The target is a protease inhibitor I42 family protein from an unclassified Kitasatospora.

Target sequence: MTSVTAPTQFLVLSEADLDKPLQVQLNGLVVVDLETNPSIGSDWRYEPLIGVPEQFELLSDAELSGKTPGSSGAHTFLFRAVRPGGGELRFQHELRGKPDGKPIQFTIKVVQPNT

Starting nanobody, numbered sequentially along the chain: QVKLEESGGGLVQAGGSLRLSCAASERTINPPFSAWFRQAPGAEREFVAVIFKNGVITYYADSVKGRFTISRDNAKVTVYLQMNNLKREDTAVYFCAVAGKTSFTLRPDDFDYWGQGTQVTVSS

Structure prediction before any mutation:
């Protein structure tokens, strides 16, 4: 069998990428790295849309706190692009477990690796 | 300019273990991804493992899953590769590398900075 290892694509997103045109290959990995502040109960929840075909599968997520009180932390989510087409990754900021503000979303086109 | 330096290589019997370290010479750089690659004699450089800056998100080549663990010391900005149950086919020069891009593949061409490498030799 010839080499079966295709290059795995990573796409790393933060809030700075919200209004950008985004694209990832089918089977590529998307890392969403969102800033938190655990000291005041600031966190992010992944909030997929109901009734919309899923272009992304959540593989894992992790929270990491800063080392000192008041330091910012991060909540990082890892997805695999599993279906071609336009897709969305939607997140709700929360304070002390309650929604805070409007959800944010990343619009990402999943493209087939034709070549 | 970032310089990366690997350490921890050496000669080990099959089934044994080694731990590689990668330290950056300039601590002001915090790349989102750090990786290990390896190159056996006569072969192309191949991907081994990658870790995101949060120390939790990782990805491994199929050939090393379950045997190798990549980790990161946030305080020292040092990346490690714990290699267990080593096999003769793991013999190679091991390189650490960092990617500064937000969209990249696990091809060597997509990594911006490289160490000089450390030799790992697995004997029977």
């Amino acid at each position: 069998m010839t080499s079966v290892t295709a290059p795995t694509q990573f796409l790393v997103l933060s809030e700075a990428d919200l209004d950008k045109p985004l694209q990832v290959q089918l089977n590529g990995l998307v890392v969403v790295d969102l800033e938190t502040n655990p000291s005041i109960g600031s966190d992010w929840r992944y909030e997929p849309l109901i009734g919309v075909p899923e272009q992304f599968e959540l593989l894992s997520d992790a929270e990491l706190s800063g080392k000192t009180p008041g330091s910012s932390g991060a909540h990082t989510f890892l997805f695999r692009a599993v279906r071609p087409g336009g897709g969305e990754l939607r997140f709700q900021h929360e304070l002390r477990g309650k929604p805070d503000g409007k959800p944010i979303q990343f619009t990402i086109k999943v493209v087939q690796p034709n070549t | 300019q970032v310089k990366l330096e690997e350490s921890g290589g050496g000669l080990v019997q099959a089934g044994g273990s080694l731990r590689l370290s990668c330290a950056a010479s300039e601590r002001t750089i915090n790349p989102p991804f750090s990786a290990w690659f390896r190159q056996a004699p006569g072969a192309e450089r191949e991907f081994v493992a990658v870790i995101f800056k949060n120390g939790v998100i990782t990805y491994y080549a199929d050939s090393v899953k379950g045997r190798f663990t990549i980790s990161r010391d946030n305080a020292k900005v040092t990346v490690y590769l714990q290699m267990n149950n080593l096999k003769r086919e793991d013999t190679a020069v091991y390189f650490c590398a960092v990617a500064g891009k937000t969209s990249f593949t696990l091809r060597p061409d997509d990594f911006d900075y490289w160490g000089q490498g450390t030799q790992v030799t697995v004997s029977s």

Nothing here was measured: every structure and binding effect came from a prediction model.

Round 1 made Y59F+T105R. The nanobody's Tyr59, in CDR2, lay against the target's Thr8, Phe10 and Leu29, and its Thr105, in CDR3, against Pro7 and Gln9. The variant was predicted to bind more tightly than the starting design, and both mutations were kept. Phe59 traded Thr8 for the target's Val4 and Leu78, while Arg105 added Thr8 and a hydrogen bond to Gln25. Shedding a hydroxyl may suit such greasy surroundings, though either mutation could be responsible.

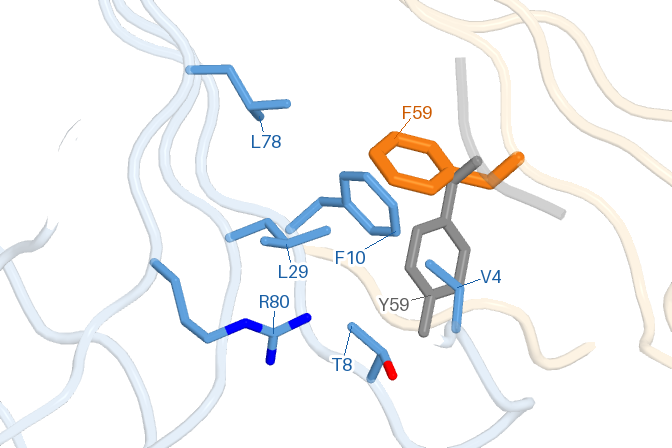
Y59F near the target's Val4, Phe10, Leu29 and Leu78, with the old side chain gray, the new one orange and target residues blue. Only one of the repeated predictions is pictured each time, with dashes for its possible hydrogen bonds; the text goes by what most predictions agree on, which may be fewer bonds.

Round 2 tried F52N+T102K. Phe52, in CDR2, covered the target's Val31, Asp33 and Thr76, and Thr102, in CDR3, made a backbone hydrogen bond with Val12. The predicted outcome was a loss of binding. Lys102 kept that bond and formed a salt bridge with the target's Asp17, but Asn52 only grazed the surface. Losing the ring probably outweighed anything the charge offered.

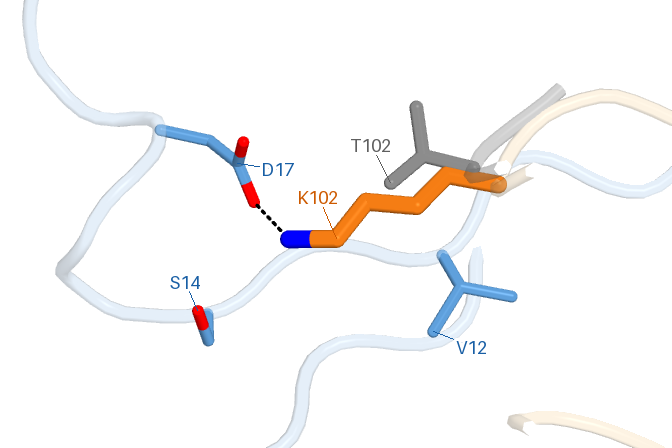
T102K with the target's Val12, Ser14 and Asp17.

In round 3 came I57E+T102S, replacing a CDR2 isoleucine that rested on the target's Leu78 and the threonine paired with Val12. Relative to the best design so far, this weakened the modelled association. Ser102 held the backbone bond and Glu57 touched the target's Ser60 and Leu78, but the nanobody shifted. A carboxylate is probably a poor neighbor for leucine.

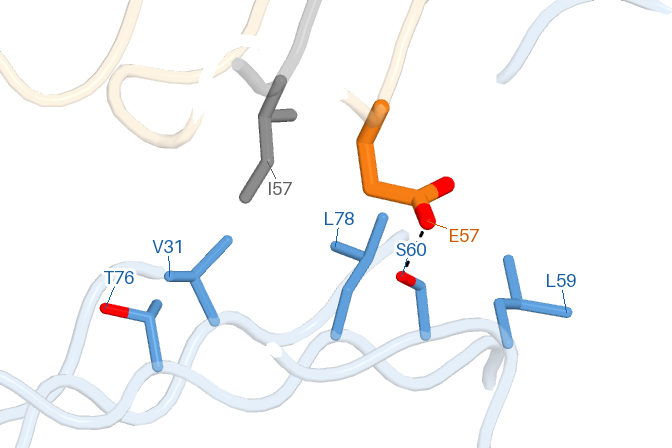
I57E with the target's Ser60, Thr76 and Leu78.

Round 4 combined V56K+R105L. Val56, in CDR2, just brushed the target's Leu64, while Arg105 lay along Pro7 to Gln9 and bonded to Gln25. The pair shifted predicted binding unfavorably. Lys56 reached the target's Ala62, but Leu105 gave up Thr8 and Gln25, and the nanobody's Phe59 lost Val4 and Leu78. That thinner packing may explain the drop.

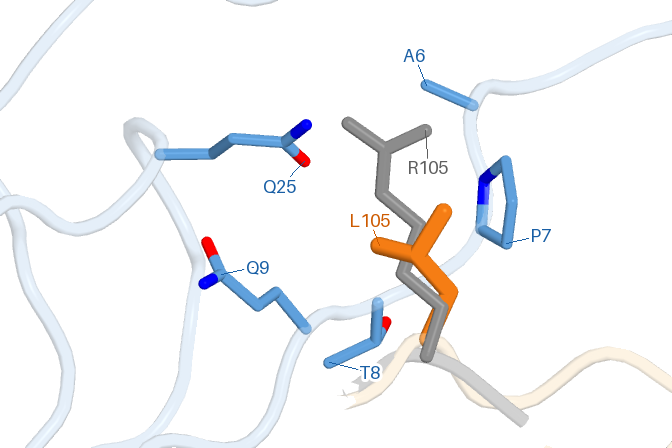
R105L with the target's Pro7, Thr8, Gln9 and Gln25.

Round 5 tested T28I+F59Y. Thr28, in CDR1, had no lasting contact, whereas Phe59 sat among the target's Val4, Phe10, Leu29 and Leu78. The complex was predicted to be much weaker. Ile28 also stayed clear of the target, and Tyr59 returned to its original contacts, losing Val4 and Leu78. The hydroxyl was the likelier cause.

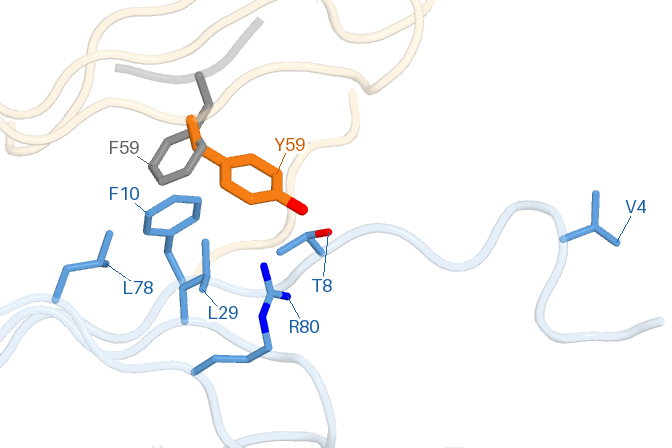
F59Y with the target's Val4, Thr8, Phe10, Leu29 and Leu78.

Round 6, F59M+F104W, changed that same phenylalanine along with CDR3's Phe104, which met the target's Phe10 through both packing and a backbone hydrogen bond. The computed outcome was a large loss of binding. The model could not place the nanobody with confidence, so there were no new contacts to interpret. Altering two rings around Phe10 at once may have been too disruptive.

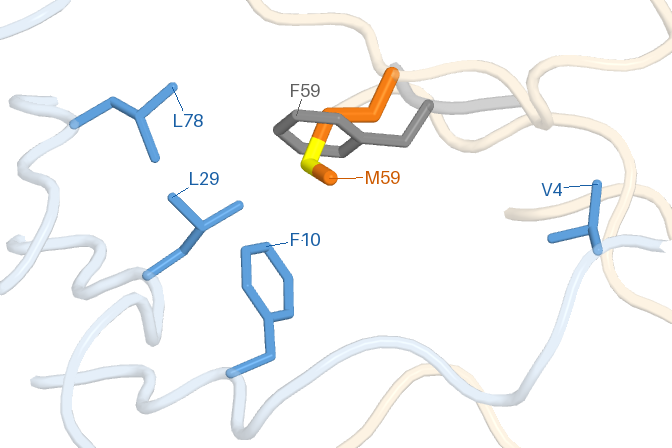
F59M with the target's Val4, Phe10, Leu29 and Leu78.

Round 7 brought N54S+R105N. Asn54, in CDR2, touched the target's Leu64, and Arg105 still spanned Pro7 to Gln9 and reached Gln25. The mutations greatly weakened the predicted association. Ser54 made only glancing contacts, Asn105 kept just Gln9, and the nanobody's Phe33, in CDR1, came off the target's Phe10 and Val31. The damage seemed to spread beyond the mutated sites.

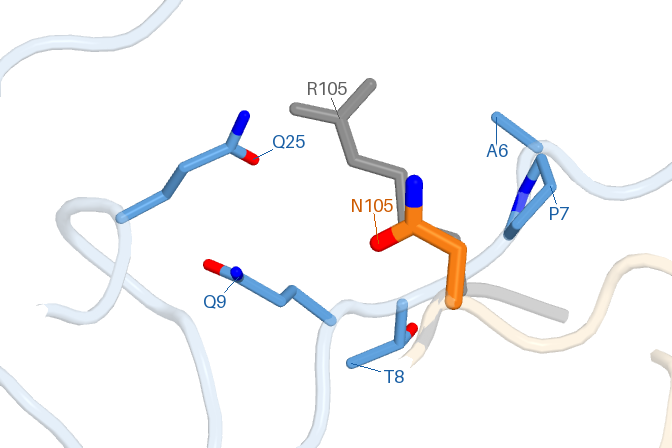
R105N with the target's Pro7, Thr8, Gln9 and Gln25.

Round 8 paired I57T+T102L, at the positions facing the target's Leu78 and Val12. Modelled binding shifted sharply for the worse. Leu102 preserved the backbone bond and touched the target's Asp17, but Thr57 lost its hold on Leu78, and the nanobody's Phe33 again left Phe10 and Val31. Threonine may be too small and polar to replace this isoleucine.

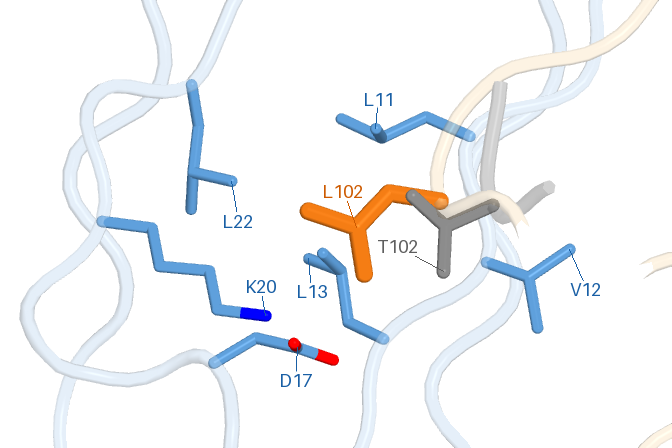
T102L with the target's Val12, Asp17 and Lys20.

Round 9 tried T102K+R105N. Thr102 offered only its backbone bond to the target's Val12, while Arg105 contacted Pro7, Thr8, Gln9 and Gln25. This variant was predicted to bind more tightly than the best design so far, and both mutations were carried forward. Lys102 added a salt bridge to Asp17, on a target helix, while Asn105 touched only Thr8. The charge pair is a plausible reason, though it was not tested alone. Both mutations had appeared in losing rounds, a reminder that partners matter.

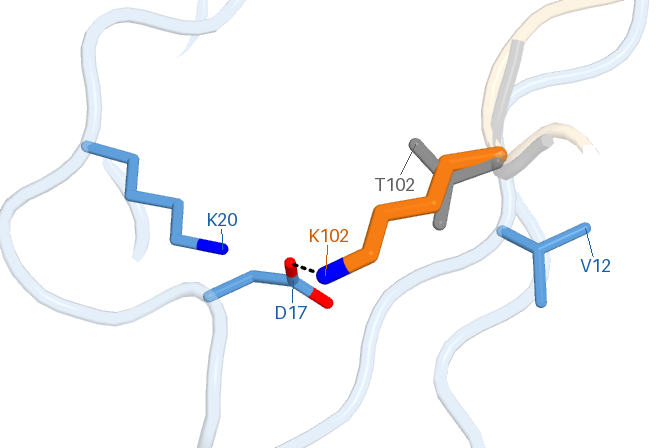
T102K with the target's Val12, Asp17 and Lys20.

Round 10 made V56L+F59Y. Val56 now rested on the target's Ala62, and Phe59 on Val4, Pro7, Phe10 and Leu29. The result was a steep loss of predicted binding. Leu56 kept Ala62, but Tyr59 lost Val4 and Pro7. The nanobody moved, breaking the salt bridge from its Lys53 to the target's Asp33. Again, the hydroxyl seemed ill suited to this patch.

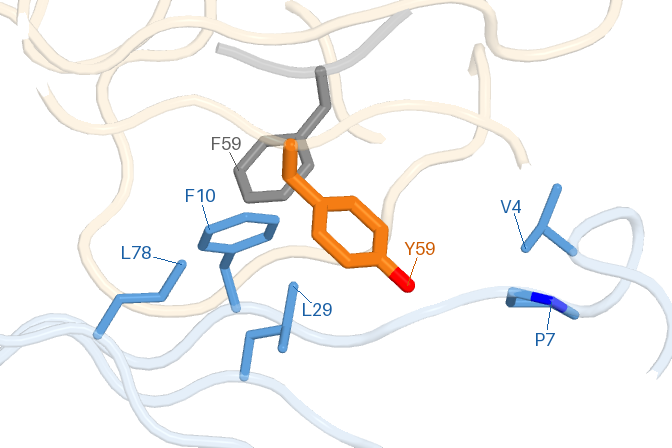
F59Y with the target's Val4, Pro7, Phe10 and Leu29.

Round 11 applied F52N+I57V to the residues covering the target's Val31, Asp33 and Thr76, and its Leu78, respectively. The computed association became much weaker. Val57 still reached Leu78, but Asn52 hardly touched the target, and the neighboring Lys53 lost its salt bridge. The ring may help hold that lysine in place.

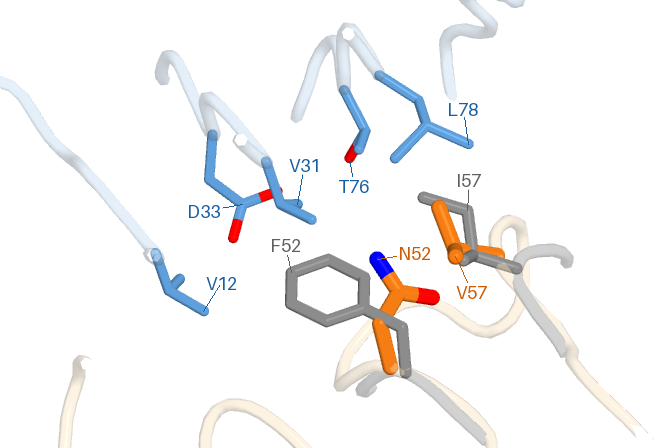
F52N+I57V with the target's Val31, Asp33, Thr76 and Leu78.

Round 12 tested N30G+S103L. Asn30, in CDR1, had no consistent contact, and Ser103, in CDR3, hydrogen-bonded to the target's Gln9. Predicted binding stayed about where it was, and the mutations were not kept. Gly30 remained out of contact, while Leu103 lay against Gln9 and Leu11. The new packing perhaps offset the lost bond.

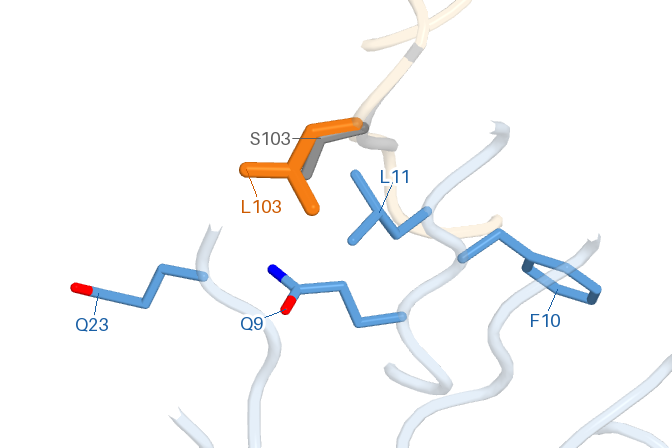
S103L with the target's Gln9, Phe10 and Leu11.

Round 13 combined T58N+F59I. Thr58, in CDR2, bonded to the backbone of the target's Thr2 through both its own backbone and its hydroxyl, beside Phe59 in the nonpolar patch. The variant was expected to bind far less tightly. Asn58 made no stable contact, and Ile59 kept only the target's Val4 and Phe10. Both losses probably loosened the grip on the target's N-terminal end.

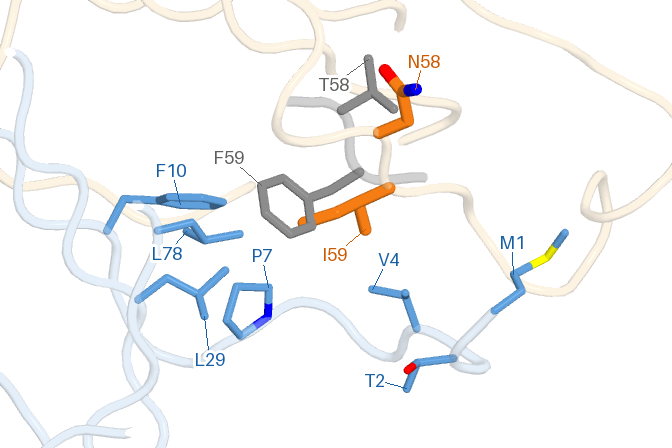
T58N+F59I with the target's Thr2, Val4, Pro7, Phe10 and Leu29.

In round 14, F52M+S103D replaced the ring over the target's Val31, Asp33 and Thr76 and the serine bonded to Gln9. The modelled outcome was a loss of binding. Asp103 kept the bond and added the target's Leu11, but Met52 only skimmed its site. The nanobody shifted and Lys53's salt bridge broke, suggesting that a flexible side chain could not replace the flat ring.

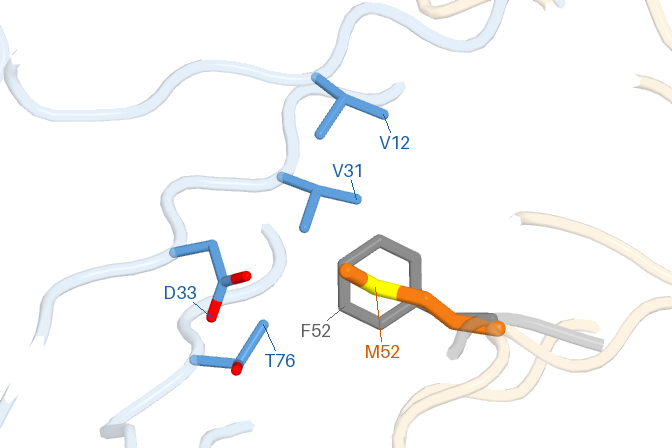
F52M with the target's Val31, Asp33 and Thr76.

Round 15 tried V56S+F59V, at the valine on the target's Ala62 and the phenylalanine spanning Val4, Pro7, Phe10 and Leu29. This weakened the predicted association. Ser56 made only faint contacts, and Val59 lost Pro7 and Leu29. Valine is nonpolar but likely too short to cover the patch.

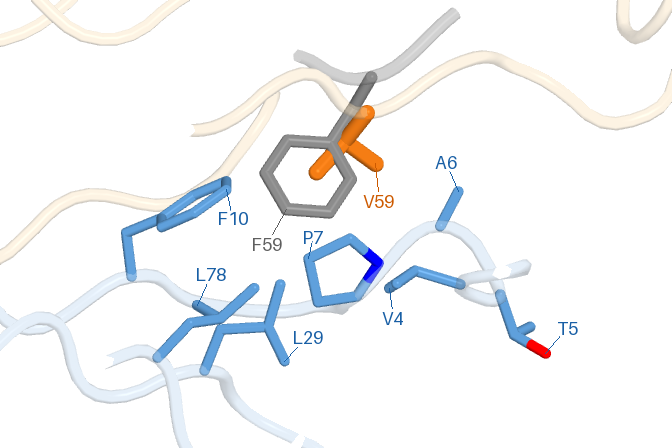
F59V with the target's Val4, Pro7, Phe10 and Leu29.

Round 16 made F33V+L106E. The nanobody's Phe33 lay on the target's Phe10, Val12 and Val31, and Leu106, in CDR3, also leaned on Phe10. Computed binding shifted very unfavorably. Val33 fell out of contact, Glu106 hydrogen-bonded to the target's Thr8 instead, and the nanobody moved. New polar bonds apparently could not repay the lost hydrophobic cover.

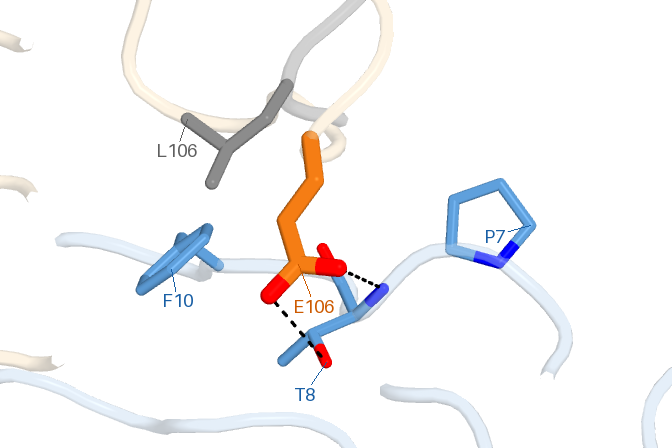
L106E with the target's Pro7, Thr8 and Phe10.

Round 17 brought I57L+T58Y, changing the isoleucine on the target's Leu78 and the threonine bonded to Thr2. The complex was predicted to be less tight than that of the best design so far. Leu57 kept Leu78 and added the target's Val31, while Tyr58 touched Met1 and gave up Thr2. The missing hydrogen bonds were the likelier cost.

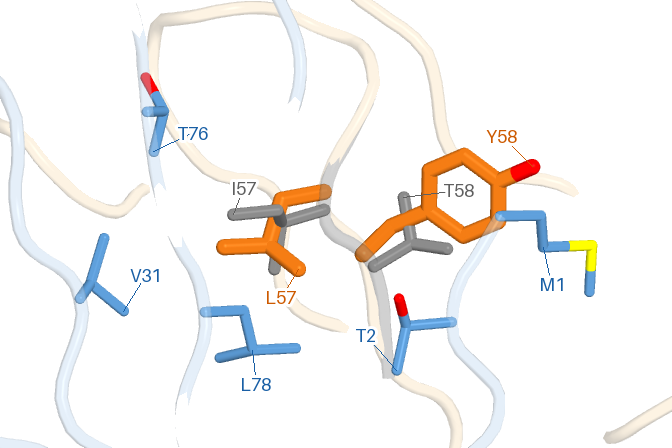
I57L+T58Y with the target's Met1, Thr2, Val31 and Leu78.

Round 18 tested T58S+F59Y, at the threonine holding the target's Thr2 and the phenylalanine next to it. The predicted outcome was a large loss of binding. Ser58 lost Thr2 despite retaining a hydroxyl, Tyr59 lost the target's Val4 and Pro7, and the nanobody shifted. Tyrosine may have disturbed its neighbor too, but the two effects could not be separated.

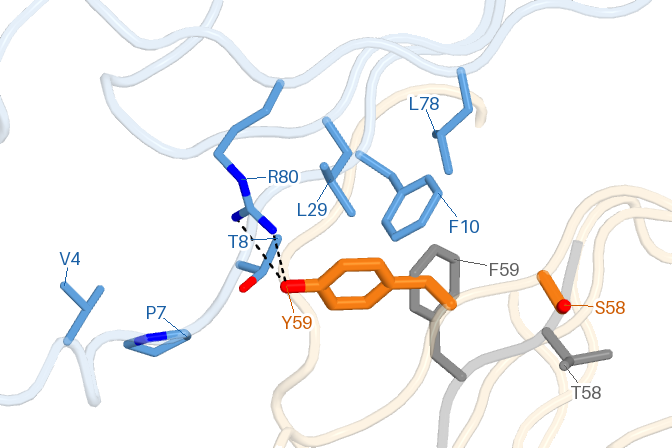
T58S+F59Y with the target's Val4, Pro7, Phe10 and Leu29.

The best design overall came from round 9 and carried Y59F+T102K+T105N. It was predicted to bind far better than the start, with moderate confidence in the interface.

Final sequence: QVKLEESGGGLVQAGGSLRLSCAASERTINPPFSAWFRQAPGAEREFVAVIFKNGVITFYADSVKGRFTISRDNAKVTVYLQMNNLKREDTAVYFCAVAGKKSFNLRPDDFDYWGQGTQVTVSS

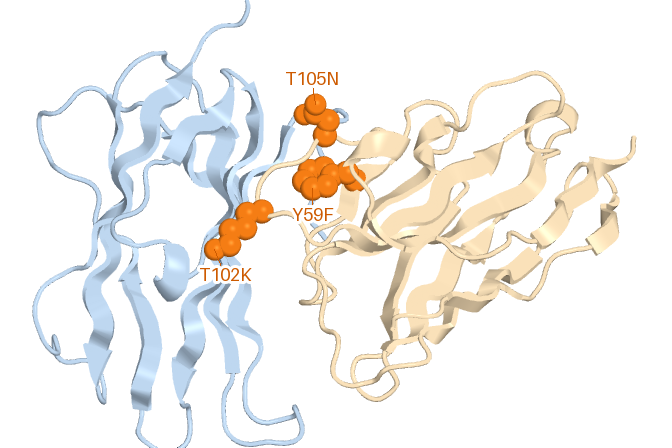
The final complex, with the target pale blue, the nanobody pale orange and side chains that differ from the start as orange spheres.

The predictions favor hydrophobic cover around the target's Phe10, supplied by the nanobody's Phe33, Phe59, Phe104 and Leu106. Position 59 did best as phenylalanine, since every variant putting tyrosine or an aliphatic residue there fared worse. They also favor the Phe52 ring over the target's Val31, Asp33 and Thr76, with nonpolar Val56 on Ala62 and Ile57 on Leu78.

Around that core, the models favor lysines at nanobody positions 53 and 102 to meet the target's Asp33 and Asp17, Thr58 to bond with Thr2, and CDR3 backbone pairing with the strand carrying Phe10 and Val12. Positions 103 and 105 appeared more flexible. Because mutations came in pairs, these preferences are inferences, but they argue against shrinking the aromatic residues, putting polar groups into the greasy patches, or trading core packing for new hydrogen bonds.